# Reading a nanobody interface, swap by swap

The target is a DUF4440 domain-containing protein from Methanosarcinaceae, and the binder is a nanobody.

Target: MTTEDVLNTIENLSRQLQSAIGSQNTNEITKLYTENPKFLPRGGDIPQFDPLPENRWSKEYLSAYWEKVFRIPTMGCCKYIQRVNNIEVLGDVAYEIGTYHLAADTGVGEDLEEGAYFILWKKEDDQWKIAVHILNTGSSPKW

Starting design: EVQLVESGGGVVQPGGSLRLSCVASRITDYIGAMAWYRQTPGNQRDWLATIGYSGYANYADSVKGRFTVSRDNAKNTVYLQMNSLRPEDTALYYCRDWGNDYWGQGTLVTVSS

Structure prediction before any mutation:
């Protein structure tokens, strides 16, 4: 698989992730991840005050996280947007770093969450999937 | 909306060199990863290179060693240095905001004797 093939695949999968979140389709979201994804979102006072749940390295945890996000009262229609800052292809793994933006589509938009992200892509059973996904939530990072 | 404008295209003899520029404007934050593509009539756009904000670059095998992508973040500009040009490099060259669907209008490179 060439570097171009990997970059094109990851670009397509990233669009699928954004579309699945935008349509609030948790089944389509979880299909994009490995069997035991390392998903680290920002919680309220997590990580220092709330222990991670026992099943945190699971698609069940990932699905539960997004379902909770979708129940936020201001989420009439949601947008999740990633803007890639750096991407490196390293054989059967690749990583990307960038900024993300989760907002309600209210005509003027209201940011619910934004920050930097890290994704490690890994080839699993000849398919590229998200193995690690970290959301470093906060004010918009200054680069 | 980010606006991308390519420049530096022209006519050059085989074996020659050109440097293309892509200037980004209407920026609300910063310019992240950027890419260069080229297109010949009747064909899809071919990916050439992607460069991250930090300067790390990925290259297509077809141009590796001949083309170098670089950037000047203070000027919001990305460059494509093209060396050892061949008639097969004749194309319309585009820059792209990687991961987003924002493209420039393109700059024409013609390699002919």
């Amino acid at each position: 698989m060439t570097t171009e093939d990997v970059l094109n695949t990851i670009e397509n999968l990233s669009r699928q992730l954004q579309s699945a979140i935008g349509s609030q389709n948790t089944n389509e979201i979880t299909k994009l991840y490995t069997e035991n994804p390392k998903f680290l979102p920002r919680g309220g006072d997590i990580p220092q005050f709330d222990p991670l749940p026992e099943n945190r390295w699971s698609k069940e945890y990932l699905s539960a996280y997004w379902e909770k996000v979708f129940r936020i009262p201001t989420m009439g229609c949601c947008k999740y947007i990633q803007r890639v800052n750096n991407i490196e292809v390293l054989g059967d793994v690749a990583y990307e770093i960038g900024t993300y933006h989760l907002a309600a589509d209210t005509g003027v938009g209201e940011d619910l969450e934004e920050g930097a992200y890290f994704i490690l892509w890994k080839k699993e059973d000849d398919q590229w999937k998200i193995a690690v996904h970290i959301l470093n939530t906060g004010s918009s990072p200054k680069w | 909306e980010v606006q991308l404008v390519e420049s530096g295209g022209g006519v050059v003899q085989p074996g020659g060199s050109l440097r293309l520029s892509c200037v980004a404007s209407r920026i609300t934050d910063y310019i992240g990863a950027m890419a260069w593509y080229r297109q010949t009539p009747g064909n899809q756009r071919d990916w050439l290179a992607t460069i991250g904000y930090s300067g790390y670059a990925n290259y297509a095998d077809s141009v590796k060693g001949r083309f170098t992508v670089s950037r000047d973040n203070a000027k919001n500009t990305v460059y494509l240095q093209m060396n050892s040009l061949r008639p097969e490099d004749t194309a319309l060259y585009y820059c792209r905001d990687w991961g987003n669907d924002y493209w420039g209008q393109g700059t024409l490179v013609t390699v002919s004797s």

Residues are numbered sequentially along each chain, not by an antibody scheme. Every structure and binding outcome here is computed rather than measured.

The nanobody lies against a target strand and a neighboring helix. Its Ala33 and Tyr53 form backbone hydrogen bonds with the strand's Val84 and Asn85, while its Trp47, Arg96 and Trp98 face the helix. Each candidate is compared with the parent sequence, the best design up to that point.

## Tryptophan 98 to asparagine

The binder's Trp98, in CDR3, rests against target Leu7, Glu11 and Val84. What does asparagine do here?

Prediction: A large loss, with no reliable pose. A small polar group probably cannot replace the broad ring covering this largely nonpolar patch.

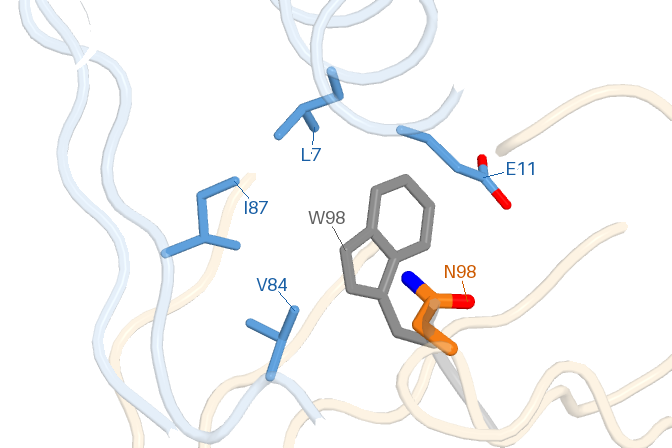
Tryptophan 98 to asparagine, overlaid on the parent's pose near Leu7, Glu11 and Val84, with the old side chain gray, the new orange and target residues blue. Throughout, dashed lines are the polar contacts of just the one model drawn; a bond that most other predictions lack is treated as absent in the text.

## Tyrosine 56 to tryptophan

In CDR2, Tyr56 lies against target Glu88. How does a larger aromatic fare?

Prediction: The swap is predicted to weaken binding greatly, and the model finds no convincing complex. The double ring may fit poorly, though that lone contact hardly explains the drop.

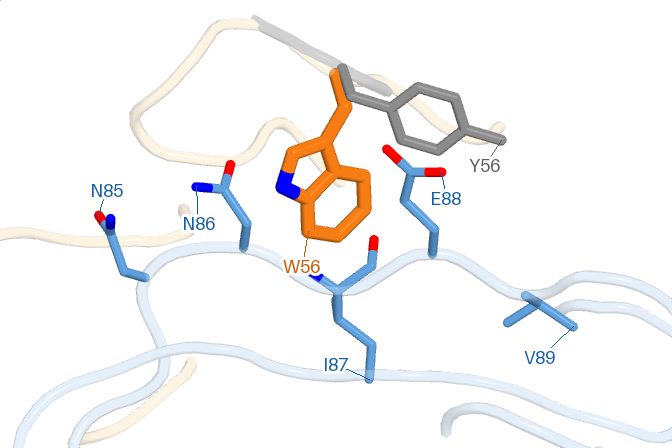
Tyrosine 56 to tryptophan, overlaid on the parent's pose beside target Asn85 through Val89.

## Arginine 96 to glutamate

Arg96 in CDR3 forms a salt bridge with target Glu11 but also sits near positively charged Arg15. What follows from reversing its charge?

Prediction: Binding is predicted to weaken sharply, leaving the pose uncertain. Repulsion from Glu11 likely outweighs any attraction to Arg15.

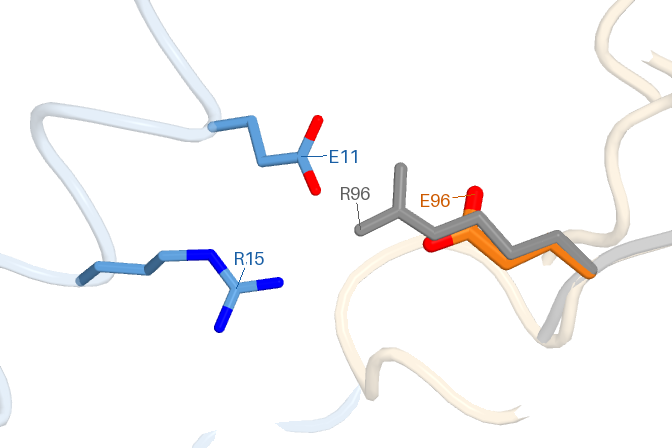
Arginine 96 to glutamate, overlaid on the parent's pose with target Glu11 and Arg15.

## Glycine 52 to tyrosine

Gly52 in CDR2 only grazes target Asn85 and Asn86. What happens when it acquires a ring?

Prediction: A large loss, without a dependable pose. Tyrosine probably crowds the closely approaching strand.

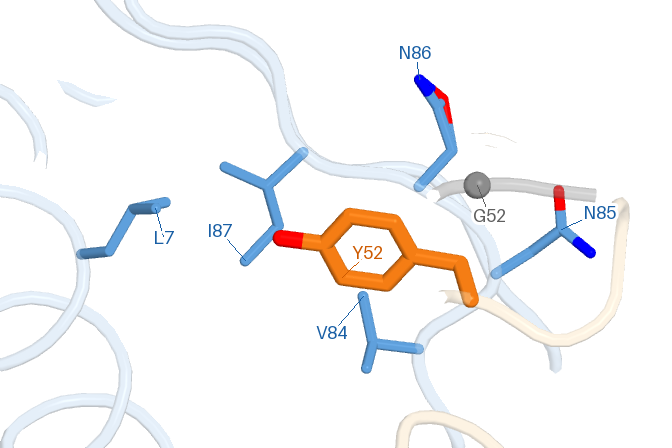
Glycine 52 to tyrosine, with target Leu7 and Val84 through Ile87.

## Tyrosine 53 to leucine

Tyr53 in CDR2 touches target Asn85 and Trp143, and makes backbone hydrogen bonds to Asn85 and Asn86. How does leucine compare?

Prediction: A gain, and the swap is carried forward. Leu53 keeps both bonds and the Asn85 contact but leaves Trp143. Elsewhere, binder Asp29 meets target Arg83, while binder Asn58 leaves Thr3. The smaller side chain may let the loops settle better, though the contacts give no clear cause.

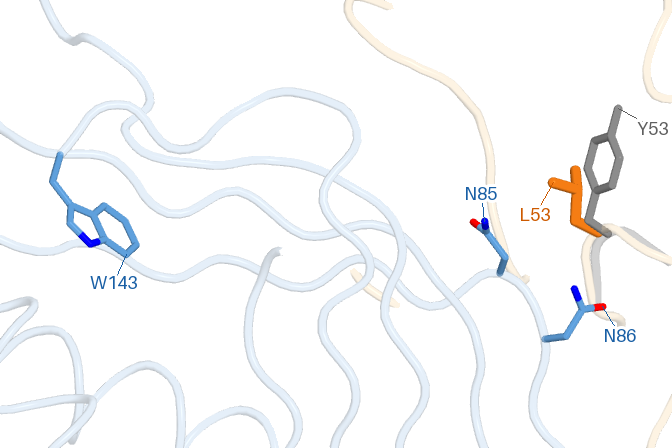
Tyrosine 53 to leucine, with target Asn85, Asn86 and Trp143.

## Serine 54 to lysine

Ser54 in CDR2 hydrogen-bonds to target Asn86 through both backbone and side chain. What does a long, charged residue bring?

Prediction: A steep loss, with no trustworthy placement. Lysine likely cannot reproduce serine's short-range hydroxyl bond.

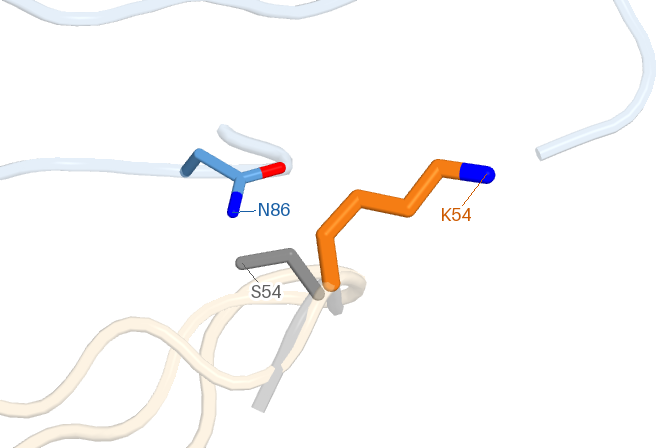
Serine 54 to lysine, beside target Asn86.

## Serine 54 to phenylalanine

What if the same serine, still bonded to target Asn86, becomes aromatic?

Prediction: This too is predicted to weaken binding greatly, and no firm pose emerges. Both replacements add bulk and remove the hydroxyl, so either change could be responsible.

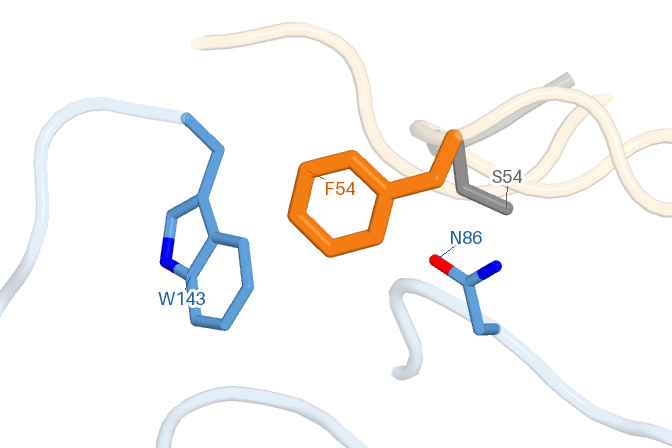
Serine 54 to phenylalanine, with target Asn86 and Trp143.

## Tyrosine 30 to glycine

Tyr30 in CDR1 touches target Arg83, Asn85 and Thr99, hydrogen-bonding to the last two. What does removing its side chain do?

Prediction: Essentially no change, so the parent sequence stays. Gly30 makes no lasting contact, and binder Asp29 loses its packing and salt bridge with Arg83. These interactions appear dispensable.

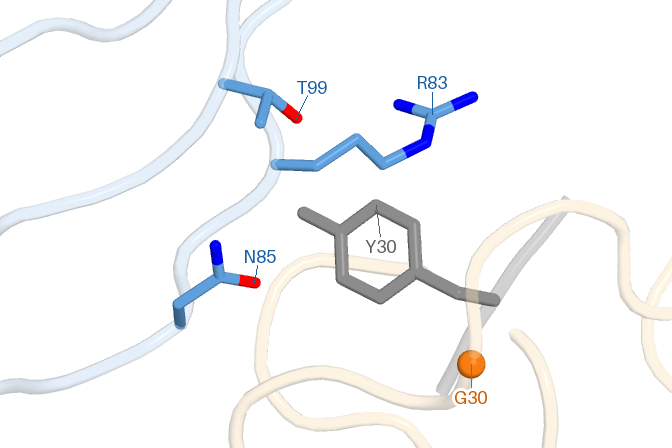
Tyrosine 30 to glycine, with target Arg83, Asn85 and Thr99.

## Tryptophan 98 to arginine

Trp98 now contacts target Leu7, Glu11, Val84 and Ile87. How does a positive charge fare there?

Prediction: A severe loss, with the complex left unresolved. Arginine could in principle pair with Glu11, but like asparagine it probably covers the nonpolar residues poorly.

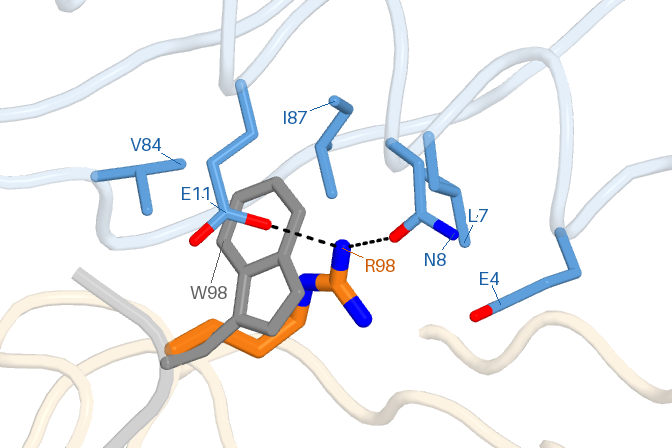
Tryptophan 98 to arginine, with target residues including Leu7, Glu11, Val84 and Ile87.

## Threonine 50 to leucine

Thr50 in CDR2 just brushes target Leu7. What does a larger, nonpolar side chain change?

Prediction: Leucine is predicted to strengthen binding and joins the parent sequence. It reaches target Ile87, plausibly filling hydrophobic space that threonine left open.

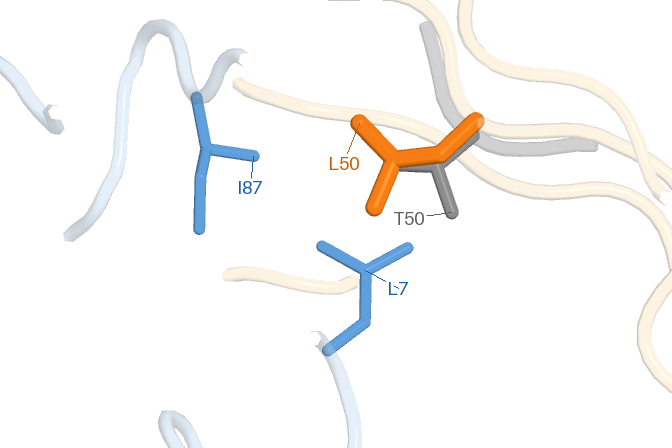
Threonine 50 to leucine, with target Leu7 and Ile87.

## Glycine 32 to leucine

Gly32 in CDR1 makes faint contact with target Val84 and Asn85. What does leucine do here?

Prediction: A large loss, and no credible docking. The side chain may obstruct the adjacent backbone pairing, or the loop may need glycine's flexibility.

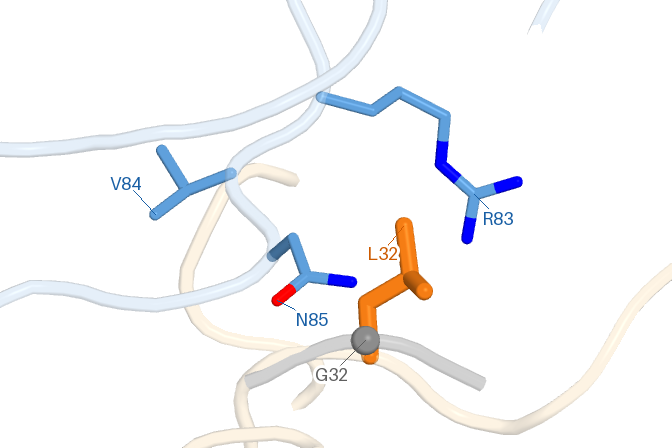
Glycine 32 to leucine, with target Arg83, Val84 and Asn85.

## Tyrosine 30 to aspartate

In the current parent sequence, Tyr30 leans on target Asn85 and hydrogen-bonds to it and Thr99. How does an acidic residue compare?

Prediction: Binding comes out about level, and the swap is not kept. Asp30 makes a backbone hydrogen bond to target Arg83, and binder Leu53 regains Trp143. As with glycine, the ring seems optional.

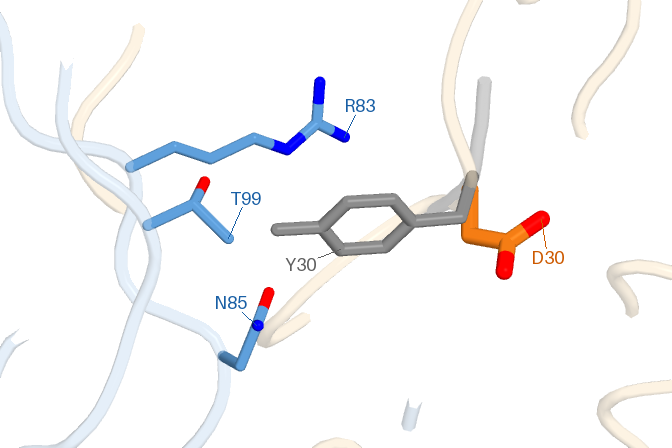
Tyrosine 30 to aspartate, with target Arg83, Asn85 and Thr99.

## Glycine 52 to serine

Gly52 still skims target Asn85 and Asn86. What does a small hydroxyl side chain do?

Prediction: Little difference, so glycine remains. Ser52 touches Asn86 and bonds to the target's Ile87 backbone, but binder Asn58 loses its bond to that backbone and Leu53 loses its bond to Asn86. Serine apparently fits where tyrosine does not, yet only trades interactions.

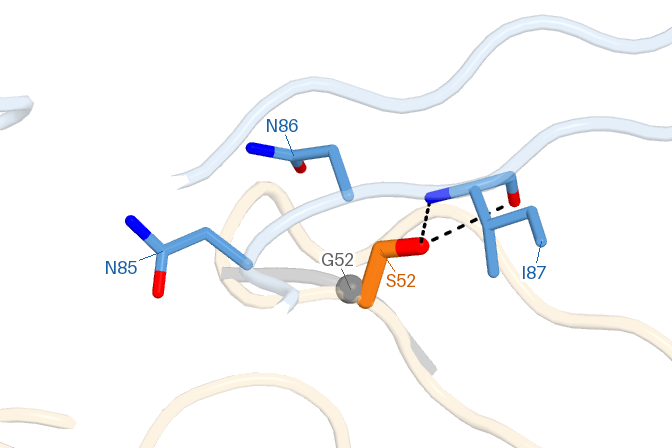
Glycine 52 to serine, with target Asn85, Asn86 and Ile87.

## Asparagine 58 to methionine

Asn58 in CDR2 touches target Thr3 and hydrogen-bonds to the backbone of Ile87. What comes of a flexible, nonpolar replacement?

Prediction: A gain, giving a new parent sequence. Met58 spreads across target Leu7, Ile87, Glu88 and Val89. This mostly hydrophobic contact likely more than repays the lost hydrogen bond.

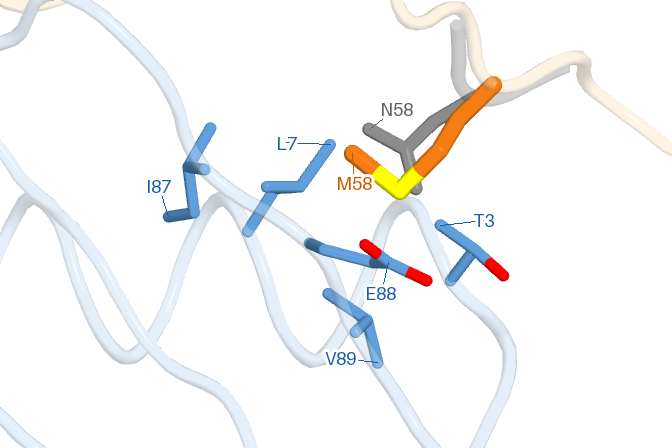
Asparagine 58 to methionine, with target Thr3, Leu7 and Ile87 through Val89.

## Alanine 33 to asparagine

Ala33 in CDR1 pairs backbone to backbone with target Val84. How does a larger, polar residue fare?

Prediction: The candidate is predicted to weaken binding markedly and has no well-defined pose. The amide may crowd the strand and disturb that pairing.

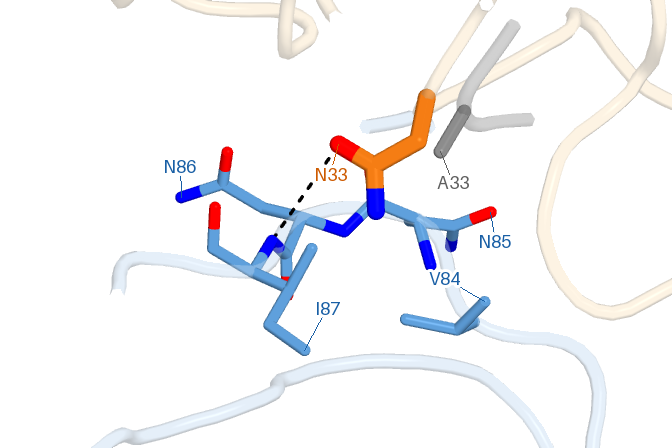
Alanine 33 to asparagine, with target Val84 through Ile87.

## What the target wants

The best design combines tyrosine 53 to leucine, threonine 50 to leucine and asparagine 58 to methionine. It shows a large predicted gain over the start, with a moderately confident interface.

Final design: EVQLVESGGGVVQPGGSLRLSCVASRITDYIGAMAWYRQTPGNQRDWLALIGLSGYAMYADSVKGRFTVSRDNAKNTVYLQMNSLRPEDTALYYCRDWGNDYWGQGTLVTVSS

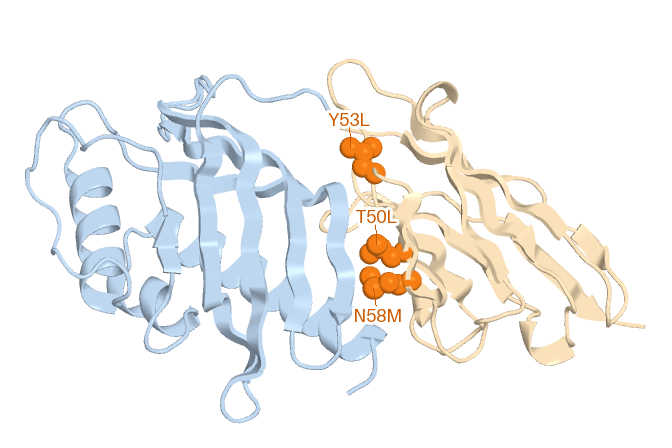
The final complex, with the target pale blue, the binder pale orange and the changed side chains as orange spheres.

The predictions favor hydrophobic cover for the target's Leu7, Val84, Ile87 and Val89, supplied by binder Trp98, Leu50 and Met58. Along the strand, they favor preserving the backbone bonds of binder Ala33 and Leu53, with small residues at 32, 33 and 52 and serine at 54 facing target Asn86. They also favor binder Arg96 opposite Glu11 and Tyr56 beside Glu88, while position 30 tolerates glycine or aspartate.

The swaps to avoid, by these predictions, are bulk against the strand, tryptophan at 56, a negative charge at 96 and polar replacements at 98.